# Fitting an antibody to a PfkB-family kinase

The target is a carbohydrate kinase PfkB domain-containing protein. The site is a patch of helices and nearby loops, mixing acidic and hydrophobic side chains.

Target sequence: MKQERMAEKILPCMPFLDFFMPNLEEAQMITGLSDPEQMCSFFLEAGAKHVVLKMGARGSLLIGADGSRVRVPAFKVEVVDTTGCGDAWSAGFIAGLSRNLSLSEAAHLGSACGSLVASGLGSDAGIIDYESTQLFMATTPTLPLLD

Starting antibody Fv: VH: DVQLQESGPSLVKPSQTLSLTCSVTGDSKKIFFLSWIRKFPGNRLEYMGYVDKSGSTNYNPSLKSRISITRDTSKNQYYLDLNSVTTEDTATYYCANRLLKYWGQGTLVTVSA VL: DIVLTQSPATLSVTPGNSVSLSCRASQSVSVLLHWYQQKSHESPRLLIKYASILESGIPSRFSGSGSGTDFTLSINSVETEDFGMYFCQQNSKNTSTFGGGTKLEIK

In silico complex, binder last:
């Protein structure tokens, strides 16, 4: 029921989306697929121009209809609360694009924003400072990419 | 746009392997999954399976012991092998993408002694 | 496997009248249900994707509805070019399946 309503609302929008940025659970619910690359392929086939699959500690996968592909690690942080991490990821990514960063650079910025929120460093403020985020990225190791 | 075209023999003897090729031309990057479908006499369609860009496959369980779907990325070609055919495998064979928007023209394969 | 049951098997209609074709799934397929038309000696043509989305280039007299297990393809004011076979297909699980088809023929 809820899976059907989400898919019914989201799938007609795909041809109009430059970026569709689901988390793994949402993508699984809509597509019924288990493989991250197949989930991205599903949404590209449905009409999205780019798909960003956010997979938490496993990092993120960006695939474009134009053939672009970016695999982004999560940053190694002590996780306090994952609430809002996906939204922070998306906000950081959009902020990177608005600064004319490359897809890869914007995706790394998104990953940093998500990791900062997961560690509690930005969640209550609701604001992620660009310069502080860049310092975090420069000084914080990333988790290994496993897929 | 994308064009798909099946090729291969039109006649195969029972117990042999049916082998078909799907050639993809045009904007091949729009093909994320490549499927094989067959239509039996009497207008029944059967989804045979697919292969994705990584080479991972999904097969119809009724065919699982006999079917192989593969790809050659350098040639933009996809292959169907169906082993140990019988006359019940006589059908028109199609390749298509997973959403089944792009279809080949189909090729009739007759299995007879 | 998810069984798709199409009804009726044959539907006779006078051009200008409207029809509805049914497809029922043995278990939920969400909205991952698609409708195809196949005329003699042609490849199938996608009409409706994701239960209700009209494919580009398909006349607006075609529409689809439903989710879960019960789906309907509607054709308002059938034209002579609409006669042929109609199939539903689901791709919500690992193995995709087709319905048995409905033949739309002139009355």
């Amino acid at each position: 029921m809820k899976q059907e309503r989400m898919a019914e609302k989201i799938l007609p929008c795909m041809p109009f989306l430059d970026f569709f940025m689901p988390n793994l659970e949402e993508a699984q619910m809509i597509t019924g697929l288990s493989d991250p690359e197949q989930m991205c392929s599903f949404f590209l086939e449905a009409g999205a121009k780019h798909v960003v699959l956010k997979m938490g500690a496993r990092g993120s996968l960006l695939i474009g209809a134009d053939g672009s592909r970016v695999r982004v690690p999560a940053f190694k942080v002590e996780v306090v609360d994952t609430t809002g991490c996906g939204d922070a990821w998306s906000a950081g990514f959009i902020a990177g694009l608005s600064r004319n960063l490359s897809l890869s650079e914007a995706a790394h910025l998104g990953s940093a924003c998500g990791s900062l929120v997961a560690s509690g460093l930005g969640s209550d403020a609701g604001i992620i400072d660009y310069e502080s985020t860049q310092l975090f990225m420069a000084t914080t190791p990333t988790l290994p990419l496993l897929d | 746009d994308v064009q798909l075209q099946e090729s291969g023999p039109s006649l195969v003897k029972p117990s042999q392997t049916l082998s078909l090729t799907c050639s993809v031309t045009g904007d091949s990057k729009k093909i994320f999954f490549l499927s094989w479908i067959r239509k039996f006499p009497g207008n029944r369609l059967e989804y045979m399976g697919y292969v994705d860009k990584s080479g991972s496959t999904n097969y119809n369980p009724s065919l699982k012991s006999r079917i192989s779907i593969t790809r050659d990325t350098s040639k933009n070609q996809y292959y169907l092998d169906l082993n140990s055919v019988t006359t019940e495998d006589t059908a028109t064979y199609y390749c298509a993408n997973r959403l089944l928007k792009y279809w080949g023209q189909g090729t009739l394969v007759t299995v007879s002694a | 496997d998810i069984v798709l049951t199409q009804s009726p098997a044959t539907l006779s209609v006078t051009p200008g009248n409207s029809v509805s074709l049914s497809c029922r799934a043995s278990q939920s397929v969400s909205v991952l249900l698609h409708w195809y038309q196949q005329k003699s000696h042609e490849s199938p043509r996608l009409l409706i994707k994701y239960a209700s989305i009209l494919e580009s280039g398909i006349p607006s007299r075609f529409s689809g509805s439903g989710s879960g297990t019960d789906f309907t393809l509607s054709i308002n004011s059938v034209e002579t070019e609409d006669f042929g076979m109609y199939f539903c297909q689901q791709n919500s699980k690992n193995t995709s399946t087709f319905g048995g088809g409905t033949k739309l023929e002139i009355k």

Antibody residues are prefixed H: (heavy) or L: (light) and numbered sequentially along each chain; target residues have no prefix. All structures and outcomes are computed, not measured. Each variant is built on the working design, the best so far, and compared with it.

## Around E45 and the T31 loop

H:L99K replaces a CDR-H3 leucine that rests against E45 and hydrogen-bonds to it through the backbone. The variant comes out far behind in the prediction and is dropped. The antibody can no longer be placed reliably. Despite the nearby glutamate, this spot may be too enclosed for a charge.

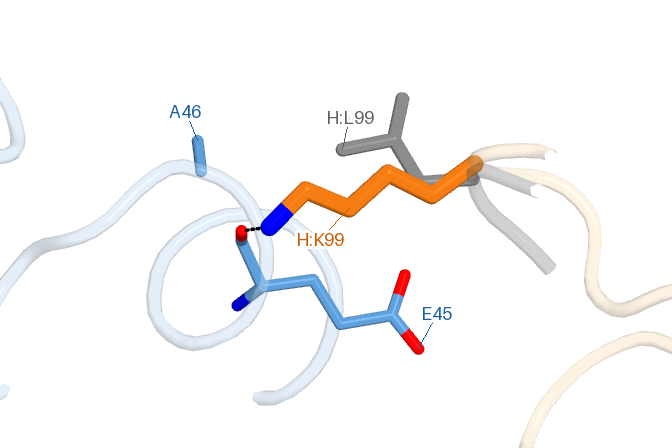
H:L99K beside E45 and A46, with the old side chain gray, the new one orange and target residues blue. Only one of the repeated predictions is pictured each time, with dashes for its possible hydrogen bonds; the description keeps to bonds found in a majority of the models.

H:F32Y and L:L32I together change a phenylalanine touching S41 and L44 and a leucine touching F42. The modelled interaction gets weaker, so neither stays. The tyrosine also reaches E45, the isoleucine keeps F42, and H:R98 gains a backbone hydrogen bond to E45. These contacts don't explain the loss.

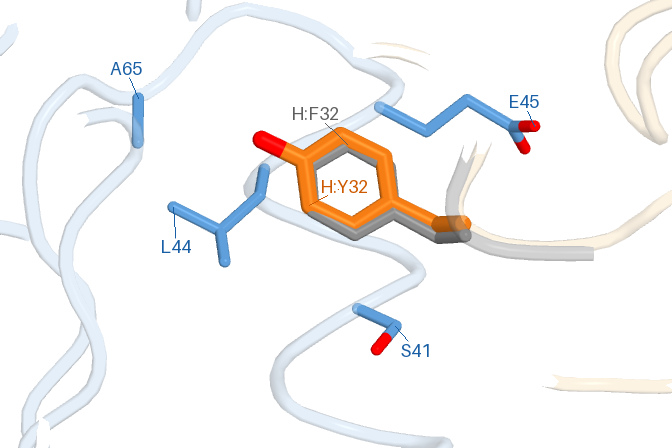
H:F32Y with S41, L44, E45 and A65.

L:S92Y enlarges a CDR-L3 serine that only grazes T31 and G32. This is a better predicted binder and becomes the working design. The tyrosine lies against both residues and hydrogen-bonds to Q3, while H:Y50 gains a hydrogen bond to Q38 and H:N97 one to E45. Glycine leaves its backbone exposed, so the G32 region probably suits a flat ring.

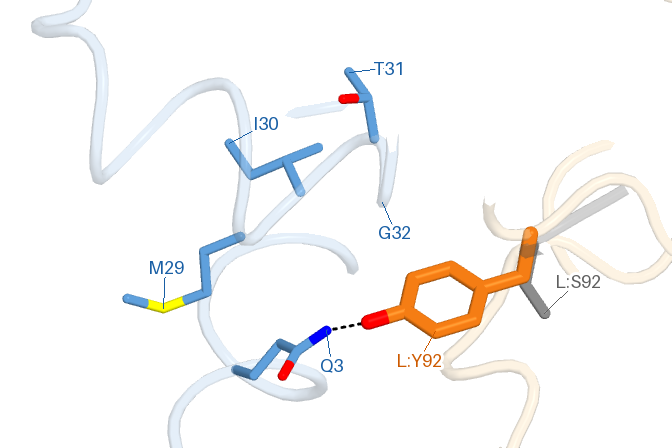
L:S92Y with Q3 and the stretch from M29 to G32.

H:F32M puts a flexible chain in place of the ring that now meets S41, L44 and E45. It falls behind in the prediction, and phenylalanine stays. Methionine touches the same residues, leaving the cause unclear.

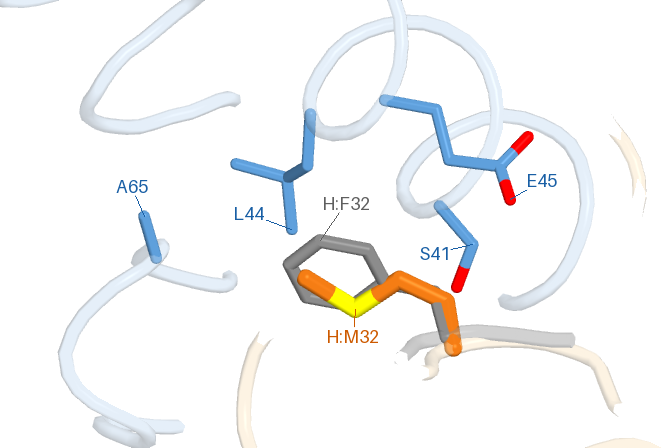
H:F32M beside S41, L44, E45 and A65.

## Q38 and the edges of the site

H:Y50M removes the tyrosine bonded to Q38, while L:N94Q lengthens an asparagine that skims G32, L33, S34 and Q38. Predicted binding hardly moves, and the pair is set aside. Methionine only brushes Q38, but glutamine hydrogen-bonds to S34, so a gain may offset a loss.

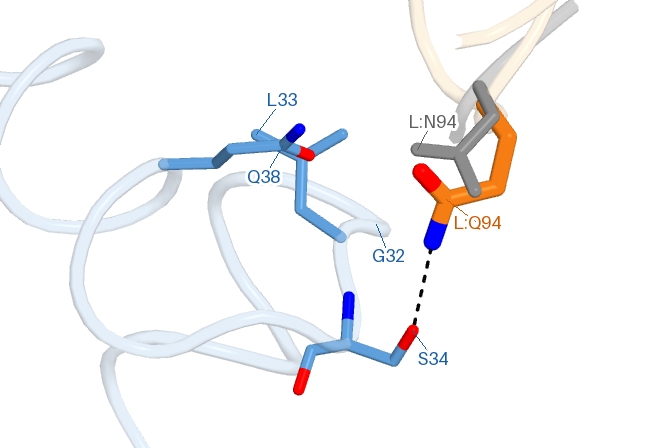
L:N94Q with G32, L33, S34 and Q38.

H:K29T shortens a lysine lying against D66, and L:V31I enlarges a valine on A7 and E8. The result is a poorer predicted binder, and both swaps are discarded. Threonine makes no lasting contact, whereas isoleucine adds L11. Losing D66 is a plausible cause, though this variant cannot separate the two.

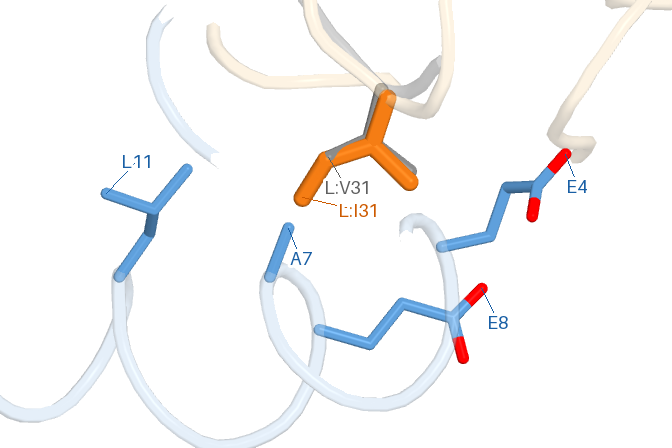
L:V31I with E4, A7, E8 and L11.

H:F33R puts a positive charge where a ring covers Q38 and S41. The modelled interaction gets much weaker, so the ring remains. Arginine keeps S41 and forms a salt bridge and a backbone hydrogen bond with E45, but it leaves Q38. The bonds from H:D52 to Q38 and H:N97 to E45 also vanish. The new ion pair seems to cost more in surrounding contacts than it returns.

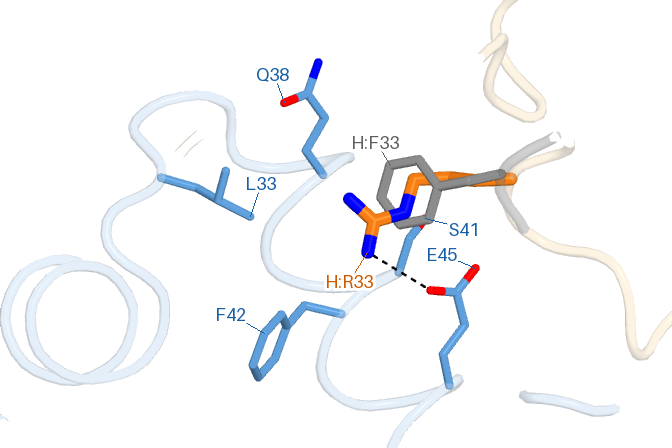
H:F33R among L33, Q38, S41, F42 and E45.

H:D52N neutralizes an aspartate that hydrogen-bonds to Q38 but sits near the similarly charged D35. The prediction is about level, and aspartate is retained. Asparagine only skirts D35, E37, Q38 and S41, while H:S56 picks up a bond to Q38. Relief from repulsion may be balanced by looser contact.

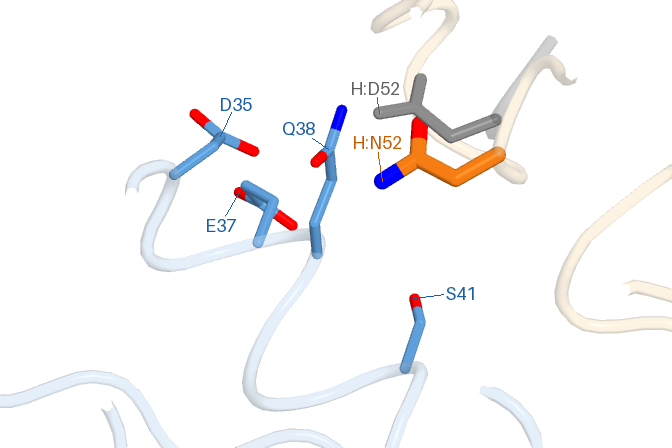
H:D52N near D35, E37, Q38 and S41.

## The light chain at T31 and F42

L:Y92F strips the hydroxyl from the tyrosine that covers T31 and G32 and bonds to Q3. The modelled interaction holds steady, and the working design keeps tyrosine. Phenylalanine loses the hydrogen bond but preserves the packing, suggesting that the ring is the useful part.

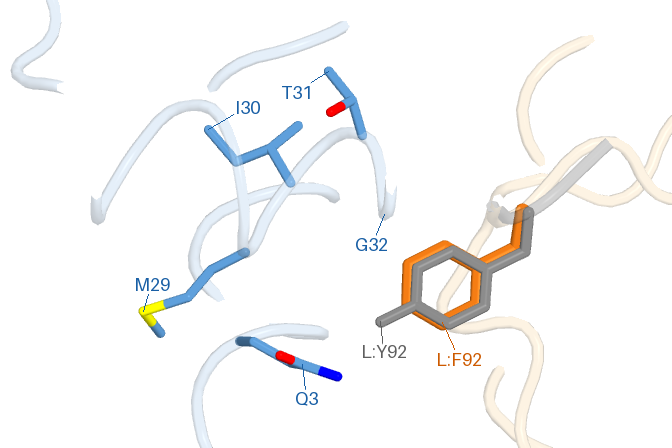
L:Y92F with Q3, M29, I30, T31 and G32.

L:L32I, now alone, reshapes the leucine touching T31 and F42. It roughly ties in the prediction and is not adopted. Isoleucine holds F42 without T31, so the latter contact looks dispensable. This also casts suspicion on H:F32Y in the earlier pair, although the working design has since changed.

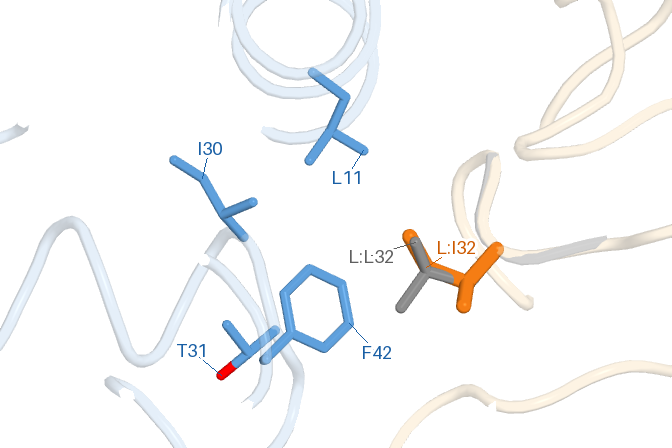
L:L32I with L11, I30, T31 and F42.

H:K53R changes a lysine with no stable target contact, and L:K93G removes a side chain resting on G32. The pair comes out ahead in the prediction, and both swaps join the working design. Arginine likewise finds no steady partner, but glycine forms a backbone-to-backbone hydrogen bond with T31, and H:F32 gains A65. Glycine's flexibility may let the loop settle closer, though neither swap is tested alone.

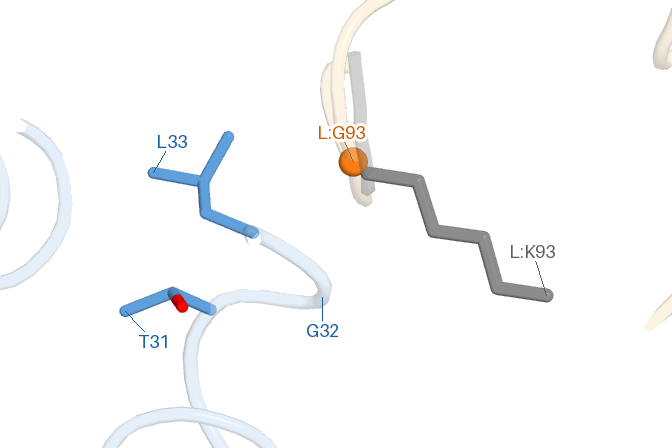
L:K93G beside T31, G32 and L33.

## Along the helices at S41 and A7

H:F32Q trades the ring spanning S41, L44, E45 and A65 for a polar amide. It is an equally good predicted binder, more or less, and phenylalanine stays. Glutamine touches S41 and L44 and hydrogen-bonds to S41, which may compensate for its smaller footprint.

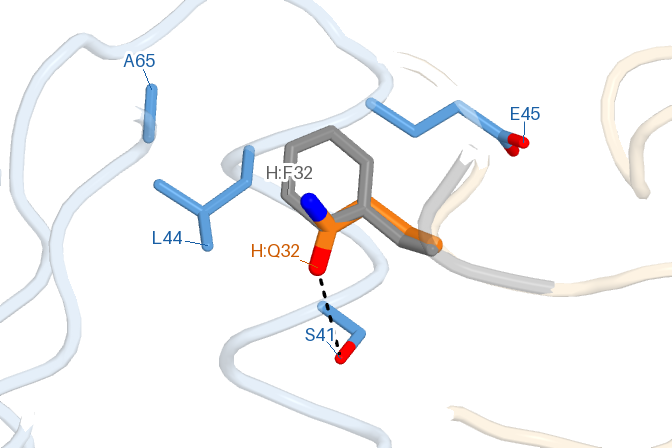
H:F32Q with S41, L44, E45 and A65.

H:F32L replaces that same ring, while H:R98K changes an arginine that touches L33 and bonds to E45 through its backbone. The modelled interaction weakens, and neither is kept. Lysine preserves the arginine's contacts; leucine loses A65 but adds a backbone bond to E45. Other contacts form around E45 and F42, while H:D52 stops packing against Q38 and L:Y50 against A46. No single cause stands out.

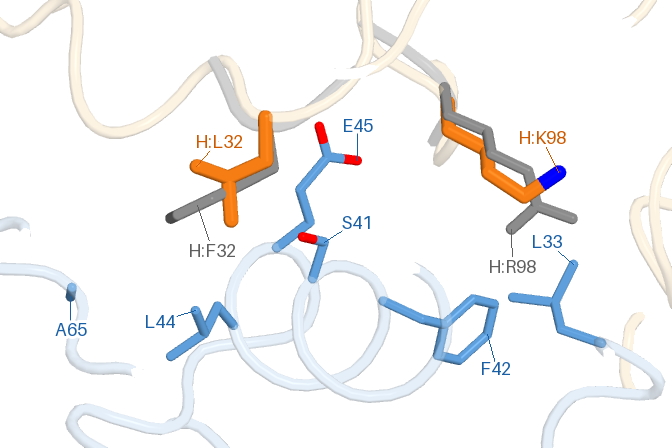
H:F32L and H:R98K with L33, S41, F42, L44, E45 and A65.

L:V31I by itself extends the valine on A7 and E8. The prediction shows little change, so valine remains. Isoleucine again reaches L11, without evident benefit. That points to H:K29T as the likelier problem in their earlier pairing, albeit on a different working design.

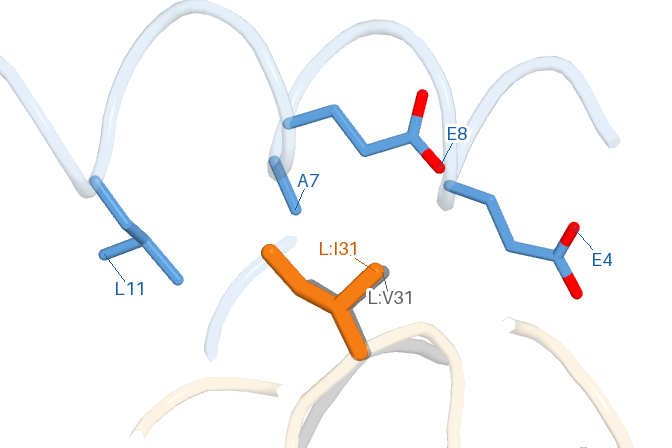
L:V31I beside E4, A7, E8 and L11.

H:R98F and H:L99F replace the arginine on L33 and the leucine on E45, both backbone-bonded to E45. The variant finishes about even in the prediction and is not carried forward. Both rings meet F42, and H:F99 also touches E45 and A46. The backbone bond survives at H:F98 but not H:F99, while H:F32 and H:F33 gain their own to E45. These gains may balance lost packing, including that on L33.

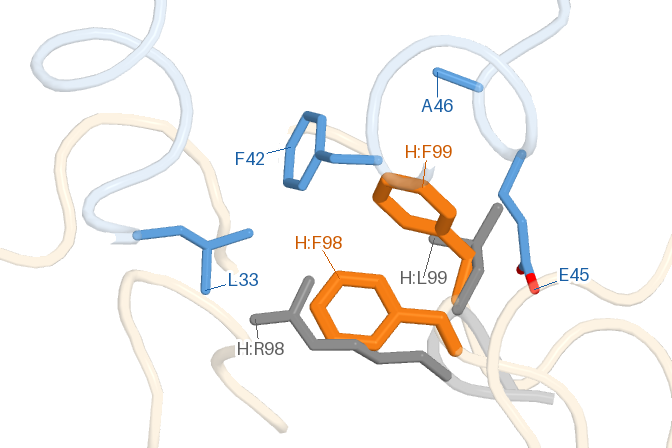
H:R98F and H:L99F with L33, F42, E45 and A46.

## The whole interface

The best design carries L:S92Y, H:K53R and L:K93G, and is a better predicted binder than the start. In its confidently modelled interface, L:Y92 hydrogen-bonds to the backbone of M29 instead of to Q3.

Final sequence: VH: DVQLQESGPSLVKPSQTLSLTCSVTGDSKKIFFLSWIRKFPGNRLEYMGYVDRSGSTNYNPSLKSRISITRDTSKNQYYLDLNSVTTEDTATYYCANRLLKYWGQGTLVTVSA VL: DIVLTQSPATLSVTPGNSVSLSCRASQSVSVLLHWYQQKSHESPRLLIKYASILESGIPSRFSGSGSGTDFTLSINSVETEDFGMYFCQQNYGNTSTFGGGTKLEIK

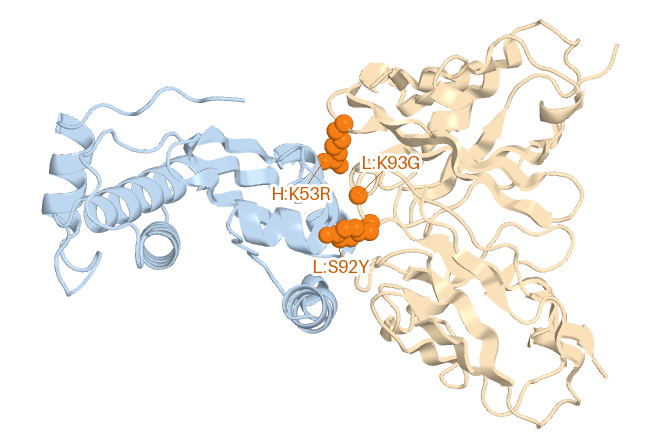
The final complex, with the target pale blue, the binder pale orange and side chains that differ from the start as orange spheres.

The predictions favor an aromatic ring at L:92 over T31 and G32, probably helped by glycine at L:93. Along the helix from Q38 to A46, they favor phenylalanine at H:33, a hydrophobic side chain at H:99, and hydrogen bonds from CDR-H3 to E45. H:32 accepts phenylalanine or glutamine, L:31 and L:32 tolerate similar branched hydrophobic residues, and lysine at H:29 seems worth keeping near D66.

They disfavor methionine at H:32, and possibly tyrosine or leucine there. Above all, they argue against arginine at H:33 and lysine at H:99, however inviting the negative charge of E45 looks.